# Designing a Minibinder Against the Strand and Helix Face of a HicB-like Antitoxin

## The site

The most distinctive feature of this site is a phenylalanine on a β-strand, its aromatic ring open to solvent and available to a partner. The target is a HicB-like antitoxin domain-containing protein from Bacillaceae; antitoxins of this family neutralize their partner HicA toxins. The binder is an 82-residue helical minibinder.

Target sequence: MPMYKFYAMIDREKLDGTGHYMVSFPDVENCFTYGEDMQEAVSNAHDALRELLIVEEQRGKGIPKASKLPDLVLKQGASYVLIEVNTDVKREAV

Starting binder sequence: MKLSEFIKEVFQEFAAEIAEIEKKVKQEGPSPSILREAAKKFNKFRKRIRKKNPDLDSEEVLEAFLEAREAVQEVFQKAKKQ

The exposed ring belongs to target Phe32, which is followed on its strand by Thr33 and Tyr34, with Met22 and His20 on a strand nearby. Beside this mostly nonpolar surface runs a target helix of mixed character, in which Asp47, Arg50, Glu51 and Arg59 supply charge and Ile54 and Val55 supply grease. Loop residues Leu15, Asp16, Glu29 and Asn30 complete the rim.

In the starting design, helix 2 of the binder covered the strands and reached the target helix. Binder Phe42 lay against Phe32, Asn43 hydrogen-bonded to Thr33, and Arg46 and Arg50 formed salt bridges with Glu51. Helix 3 contributed Leu62, Phe65 and Val72, and the loop between the two helices contributed Leu56 and Asp57.

Each variant below was built on the working design, meaning the best one up to that point, and replaced it only if it ranked higher. Structures and outcomes alike are computed: a prediction model's judgment of the modelled interface, not a laboratory assay, decides how each variant is labelled.

## Helix 3 and the neighboring loop

The first variant changed Glu70 to Arg, on helix 3 of the binder. It came out behind in the prediction, so Glu70 stayed. The glutamate had made only slight contact with target Asn30, whereas the arginine sat near target Arg59. Repulsion between two positive charges probably contributed, and small new contacts elsewhere, such as Pro32 against Leu15, did not make up the difference.

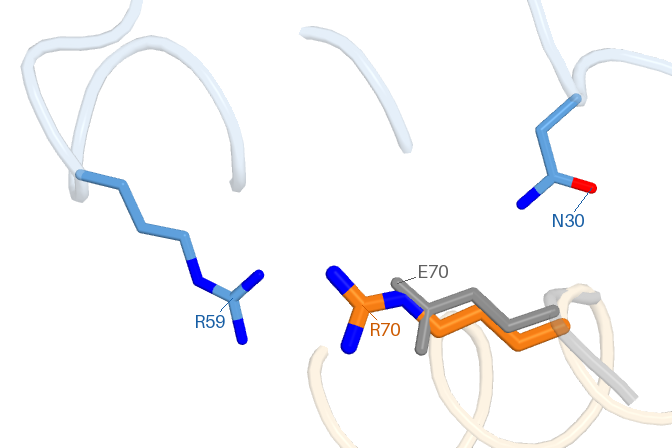
Close-up of Glu70 to Arg, with the old side chain in gray, the new one in orange and target residues Asn30 and Arg59 in blue. Here and below, any dashes link polar atoms that lie close in one sampled model; the description keeps to bonds found in a majority of the models.

The next variant paired Asp57 to Ile, in the loop, with Glu63 to Tyr, on helix 3. In the prediction it came out about level, and the working design was left as it was. Both original residues had formed salt bridges, Asp57 with target Arg50 and Glu63 with target Arg59. Their replacements relied on packing instead: Ile57 touched Val89, and Tyr63 lay against Val55 and Arg59. A plausible reading is that the new nonpolar contact roughly repaid the lost charge pairs.

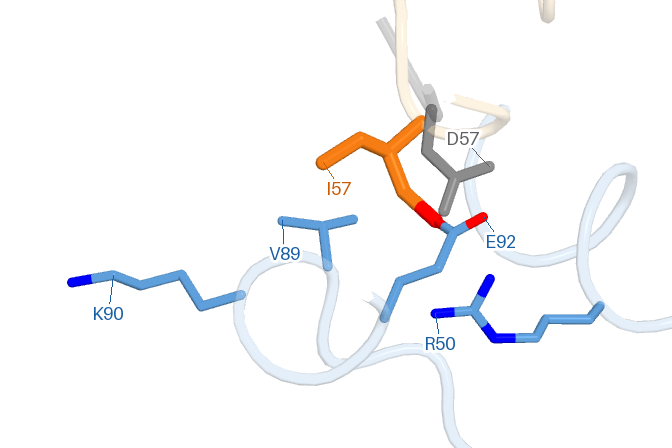
Close-up of Asp57 to Ile, with target residues Arg50, Val89, Lys90 and Glu92.

## Around Phe32

A single substitution followed on helix 3, Val72 to Ala. This variant came out ahead in the prediction, and Ala72 was carried forward. Val72 had rested against Phe32, while the alanine had no steady contact of its own. The binder's pose shifted, however, and helix 2 gained: Leu35 now met Met22 and Phe32, and Ala39 also reached Phe32. Some polar contacts were lost, including the salt bridges from Arg46 to Asp47 and from Asp57 to Arg50. The smaller side chain may have let the binder settle more favorably over the strand.

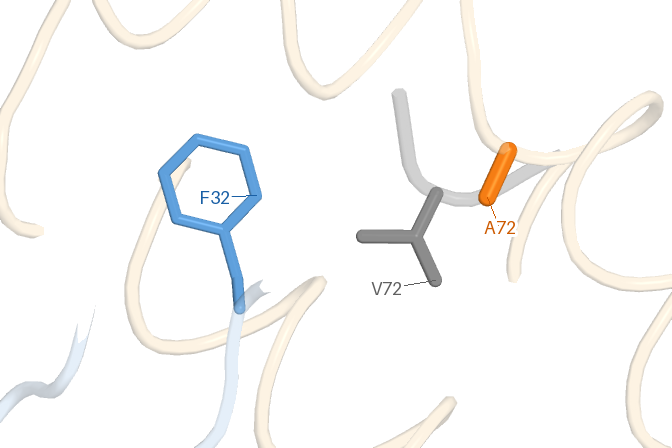
Close-up of Val72 to Ala beside target residue Phe32.

## The charged helix of the target

Leu56 to Tyr, in the loop, was then combined with Glu70 to Lys. The variant came out far behind in the prediction, and neither substitution was kept. Leu56 had been in contact with Glu51 and Ile54. Tyr56 hydrogen-bonded to Glu51 and still lay against it, but no longer touched Ile54. Lys70 had no steady contact, just like the glutamate it replaced. Meanwhile Leu35 and Ala39 both lost Phe32. The exchange of nonpolar contact for a polar one may have hurt, although the two substitutions cannot be separated.

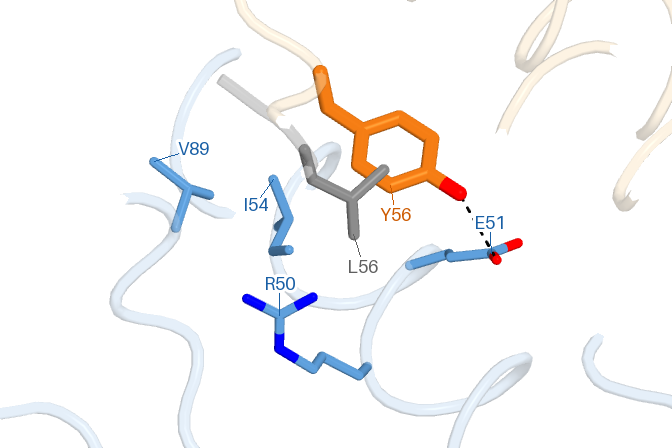
Close-up of Leu56 to Tyr, with target residues Arg50, Glu51, Ile54 and Val89.

Another pair joined Lys47 to Asn, on helix 2, with Glu63 to Arg, on helix 3. It too fell behind in the prediction, and the working design stood. Lys47 had formed a salt bridge with target Glu40 and a hydrogen bond to Asn44; Asn47 had no steady contact. Glu63 had been paired with target Arg59, but Arg63 only grazed Val55. The likeliest reason is the loss of two favorable charge pairs, which new polar contacts from Arg36 to Asp16 and from Gln77 to Glu29 did not offset.

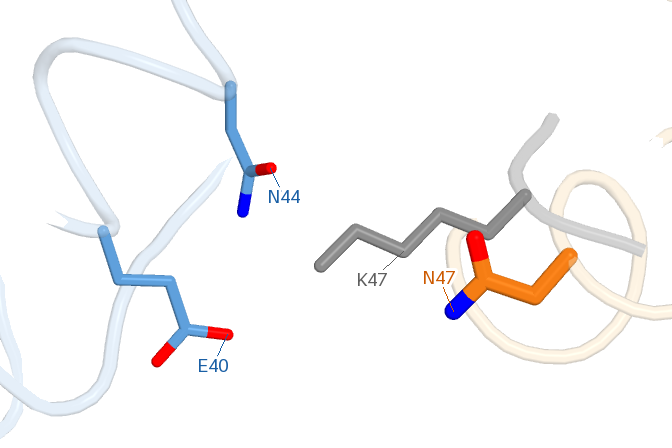
Close-up of Lys47 to Asn, with target residues Glu40 and Asn44.

## Helix 2 over the strands

Three substitutions on helix 2 were made together: Ser33 to Arg, Arg36 to Phe and Ala39 to Val. Together they came out ahead in the prediction, and all three were carried forward. Ser33 had made only slight contact with Glu13, whereas Arg33 formed a salt bridge with Asp16. Arg36 gave up a salt bridge with Glu13, and Phe36 covered Leu15, His20 and Tyr34 instead. Val39 kept alanine's neighbors, Met22, Phe32 and Thr33, with a larger side chain. The gain fits a better match of charge at the rim and of nonpolar bulk over the strands, but the contribution of each substitution is unknown.

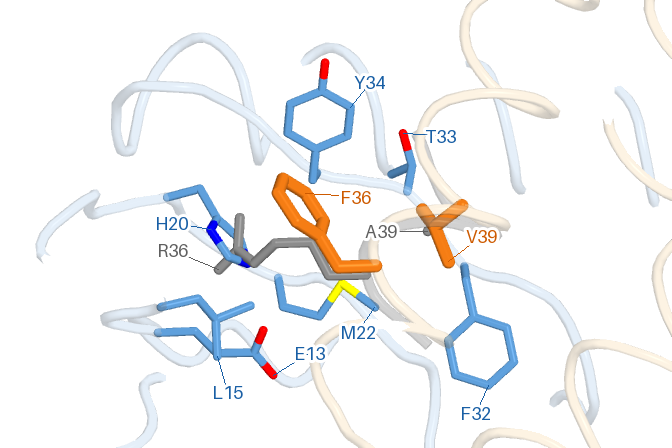
Close-up of Arg36 to Phe and Ala39 to Val, with target residues Glu13, Leu15, His20, Met22, Phe32, Thr33 and Tyr34.

## The Glu29 and Asn30 rim

Near the end of helix 3, Gln73 to Tyr was combined with Phe76 to Tyr. This variant also came out ahead in the prediction, and both tyrosines entered the working design. Gln73 had touched only Asn30; Tyr73 hydrogen-bonded to Glu29 and lay against Glu29, Asn30 and Phe32. Tyr76 kept its contact with Phe32 but lost the one with Asn30. Position 73 shows the clearer gain in contacts, probably because tyrosine offers both an aromatic ring and a polar group, though the pair was never split.

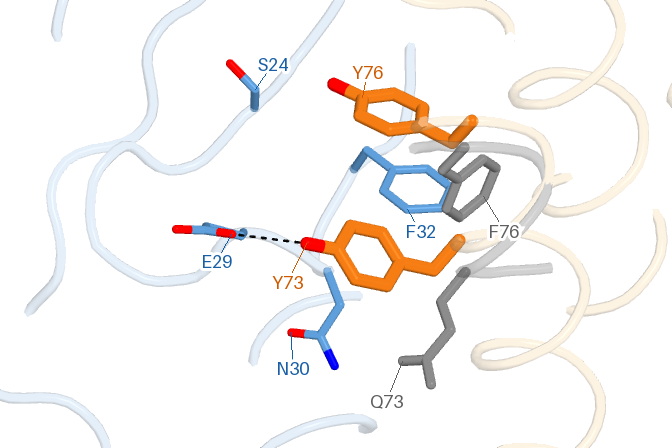
Close-up of Gln73 to Tyr and Phe76 to Tyr, with target residues Ser24, Glu29, Asn30 and Phe32.

## Helix 1

Gln12 to Asn was the only substitution in the next variant. The prediction placed it about level with the working design, which was retained. Neither side chain had a steady contact with the target, so a negligible effect is unsurprising.

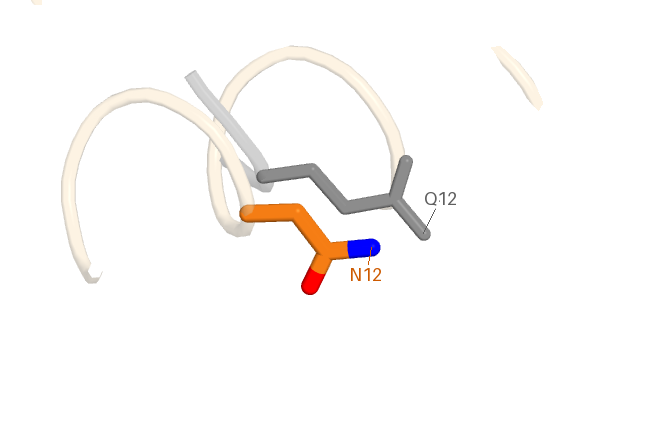
Close-up of Gln12 to Asn, where no target residue is close enough to be drawn.

## Helix 3 against the target helix

The following variant carried Asn43 to Thr on helix 2, with Leu62 to Gln and Phe65 to Tyr on helix 3. It came out far behind in the prediction, and all three were dropped. In the working design, Asn43 hydrogen-bonded to Thr33 and touched Tyr34, Leu62 lay against Ile54, Val55 and Gln58, and Phe65 covered part of Glu51. The model could not place the variant reliably, so its new contacts cannot be described. Putting a polar glutamine where leucine had met nonpolar residues may be part of the cause, but the three substitutions were not tested apart.

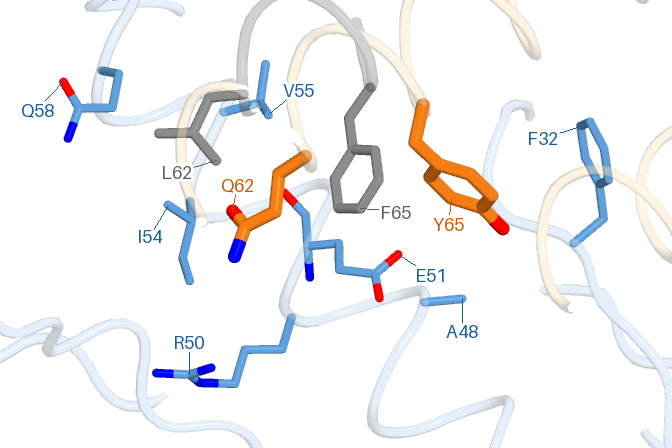
Close-up of Leu62 to Gln and Phe65 to Tyr, the variant laid onto the earlier design's pose, with target residues Phe32, Ala48, Arg50, Glu51, Ile54, Val55 and Gln58.

Asp55 to Gly, in the loop, was next tested alone. It finished about level in the prediction and was not adopted. Asp55 had made only slight contact with Val89 and Lys90, and Gly55 kept a slight contact with Val89. With so little at stake in either form, a small effect is reasonable.

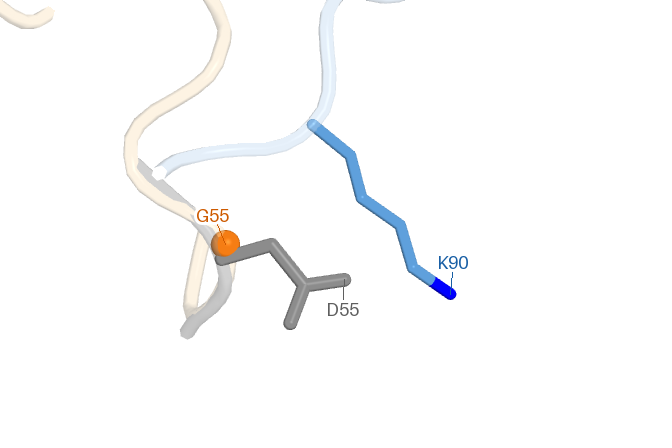
Close-up of Asp55 to Gly, with target residue Lys90.

The same Asp55 to Gly then appeared alongside Phe65 to Tyr and Leu66 to Val. The result came out far behind in the prediction, and the working design was unchanged. Since the glycine alone had been nearly neutral, the drop points to the two helix 3 substitutions or to the combination. Tyr65 still touched Glu51, but Val66 lost contact with Arg59 while keeping Val55. The pose also shifted: Val39 lost Met22 and Tyr34, and Phe42 lost Phe32. Weaker cover of the strands probably accounts for much of the drop.

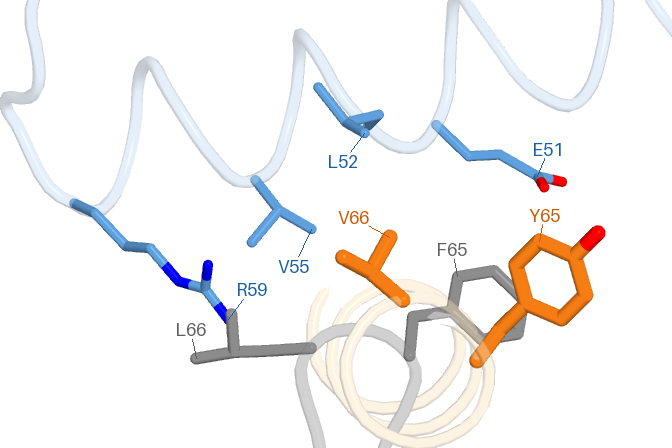
Close-up of Leu66 to Val and Phe65 to Tyr, with target residues Glu51, Leu52, Val55 and Arg59.

Three nonpolar exchanges came next: Phe42 to Leu, Leu62 to Met and Phe65 to Leu. This variant came out behind in the prediction, and none was kept. Leu42 still met Phe32, and Leu65 still met Glu51. Met62 held on to Ile54 and Val55, exchanging Gln58 for Glu51, and binder Arg50 even gained a salt bridge with Asp47. The contacts do not explain the decline.

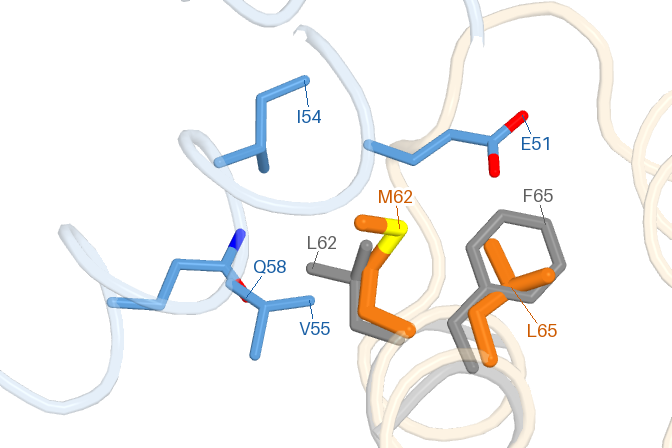
Close-up of Leu62 to Met and Phe65 to Leu, with target residues Glu51, Ile54, Val55 and Gln58.

## Across the whole interface

A variant spanning three regions held Arg33 to Glu, Leu56 to Phe and Tyr73 to His. It came out about level in the prediction, so the working design kept its own residues. Glu33 lost the salt bridge and sat near Asp16 with the same negative charge, though it touched Leu15. Phe56 kept Glu51 and Ile54 and added Val55. His73 lost the hydrogen bond to Glu29 but stayed against Glu29, Asn30 and Phe32. The added aromatic contact at position 56 may have balanced the losses elsewhere.

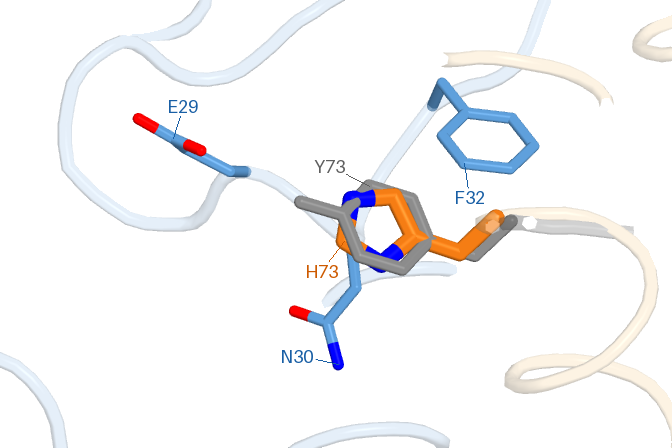
Close-up of Tyr73 to His, with target residues Glu29, Asn30 and Phe32.

On helix 3, Phe65 to Met was joined with Ala72 to Phe. The pair came out far behind in the prediction and was discarded. Met65 kept its contact with Glu51, and Phe72 lay against Phe32, as the alanine had. Yet Val39 and Phe42 both lost Phe32, and Lys47 lost its hydrogen bond to Asn44. The large ring at position 72 may have crowded out helix 2, although Met65 could also have contributed.

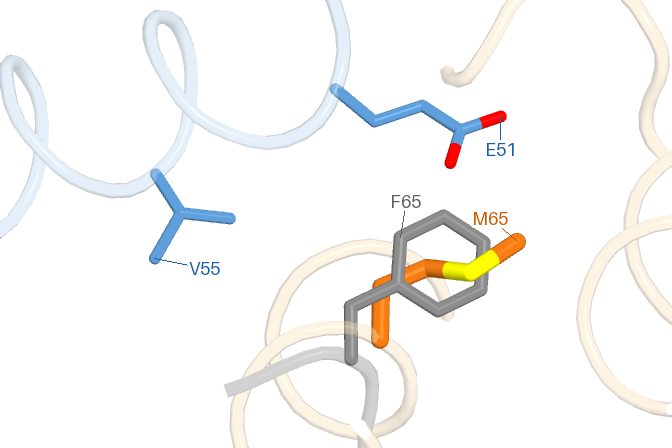
Close-up of Phe65 to Met, with target residues Glu51 and Val55.

Asn43 to Leu and Arg50 to Asn, both on helix 2, were then tried with Glu70 to Leu on helix 3. This variant also came out far behind in the prediction, leaving the working design in place. Leu43 still touched Tyr34 but lost the hydrogen bond to Thr33. Asn50 lost the salt bridge with Glu51 and had no steady contact, while Leu70 gained one with Asn30. The pose shifted, and Phe42 came away from Phe32. Lost polar pairing is a likely factor, shared among substitutions that cannot be ranked.

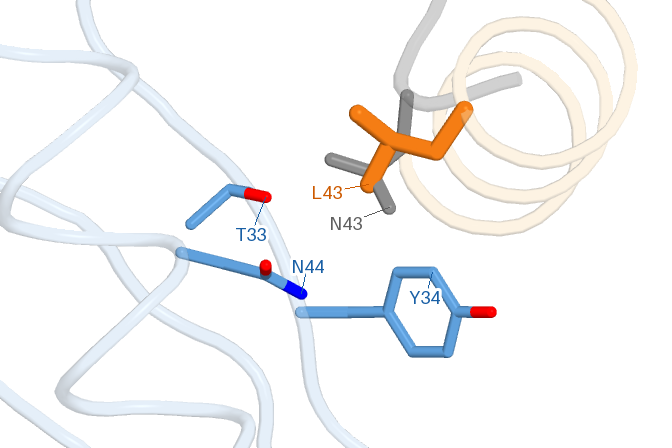
Close-up of Asn43 to Leu, with target residues Thr33, Tyr34 and Asn44.

The last variant combined Leu56 to Val with Tyr73 to Gln. It came out far behind in the prediction, and both were rejected. Val56 lost Glu51 and Ile54, leaving only a slight contact with Glu92. Gln73 still touched Asn30 and Phe32 but lost Glu29 altogether. Salt bridges regained by Asp57 and Glu63 did not compensate, perhaps because both new side chains filled less of the interface.

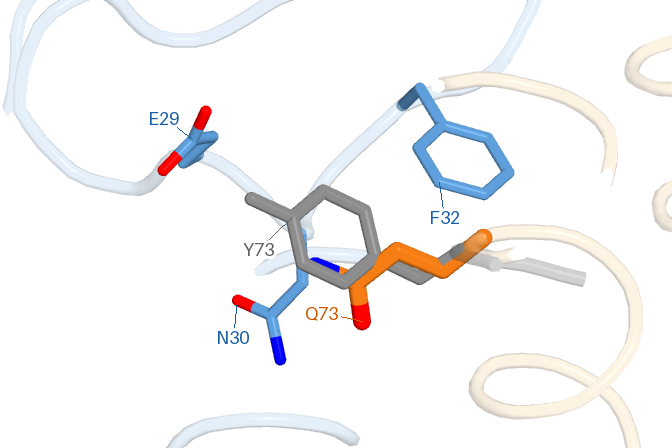
Close-up of Tyr73 to Gln, with target residues Glu29, Asn30 and Phe32.

## The final design

The overall best was therefore the design that first combined Ala72, Arg33, Phe36, Val39, Tyr73 and Tyr76. It ranked far ahead of the starting design in the prediction, with a confidently modelled interface.

Final binder sequence: MKLSEFIKEVFQEFAAEIAEIEKKVKQEGPSPRILFEAVKKFNKFRKRIRKKNPDLDSEEVLEAFLEAREAAYEVYQKAKKQ

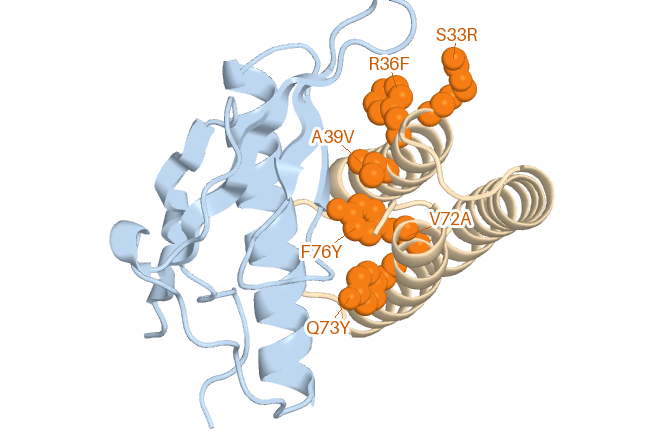
The whole final complex, with the target in pale blue, the binder in pale orange and the side chains that differ from the start as orange spheres.

## What this target wants from a binder

The predictions favor a binder that covers Phe32 and its neighboring strands with nonpolar side chains from helix 2. Phe36, Val39 and Phe42 filled this role in the final design, and variants in which Val39 or Phe42 lost strand contacts often fell far behind. Position 72, facing Phe32 from helix 3, favored small alanine over valine; phenylalanine there fared badly, though only in company with another substitution.

Against the target helix, the predictions favor nonpolar bulk at positions 56, 62 and 66. Leucine served at all three, and phenylalanine was tolerated at 56 within a level combination, whereas tyrosine and valine there appeared in variants that fell far behind. Phe65 is best kept, since tyrosine, leucine and methionine all featured in losing combinations, but none was tested alone.

Charge should complement the target. Arg46 and Arg50 suit Glu51, and Lys47 suits the region of Glu40 and Asn44. Arg33 can pair with Asp16, though the level result with glutamate suggests that this pairing is not essential. Positive charge at position 70 is best avoided: arginine there fell behind on its own. Asn43, which can hydrogen-bond to Thr33, is also worth keeping, with the caution that its replacements were tested only in groups.

At the Glu29 and Asn30 rim, position 73 favors an aromatic side chain that also has polar character. Tyrosine served well and histidine was tolerated in combination, while glutamine was part of a much weaker variant. Positions 12 and 55 mattered little and leave room for other design needs.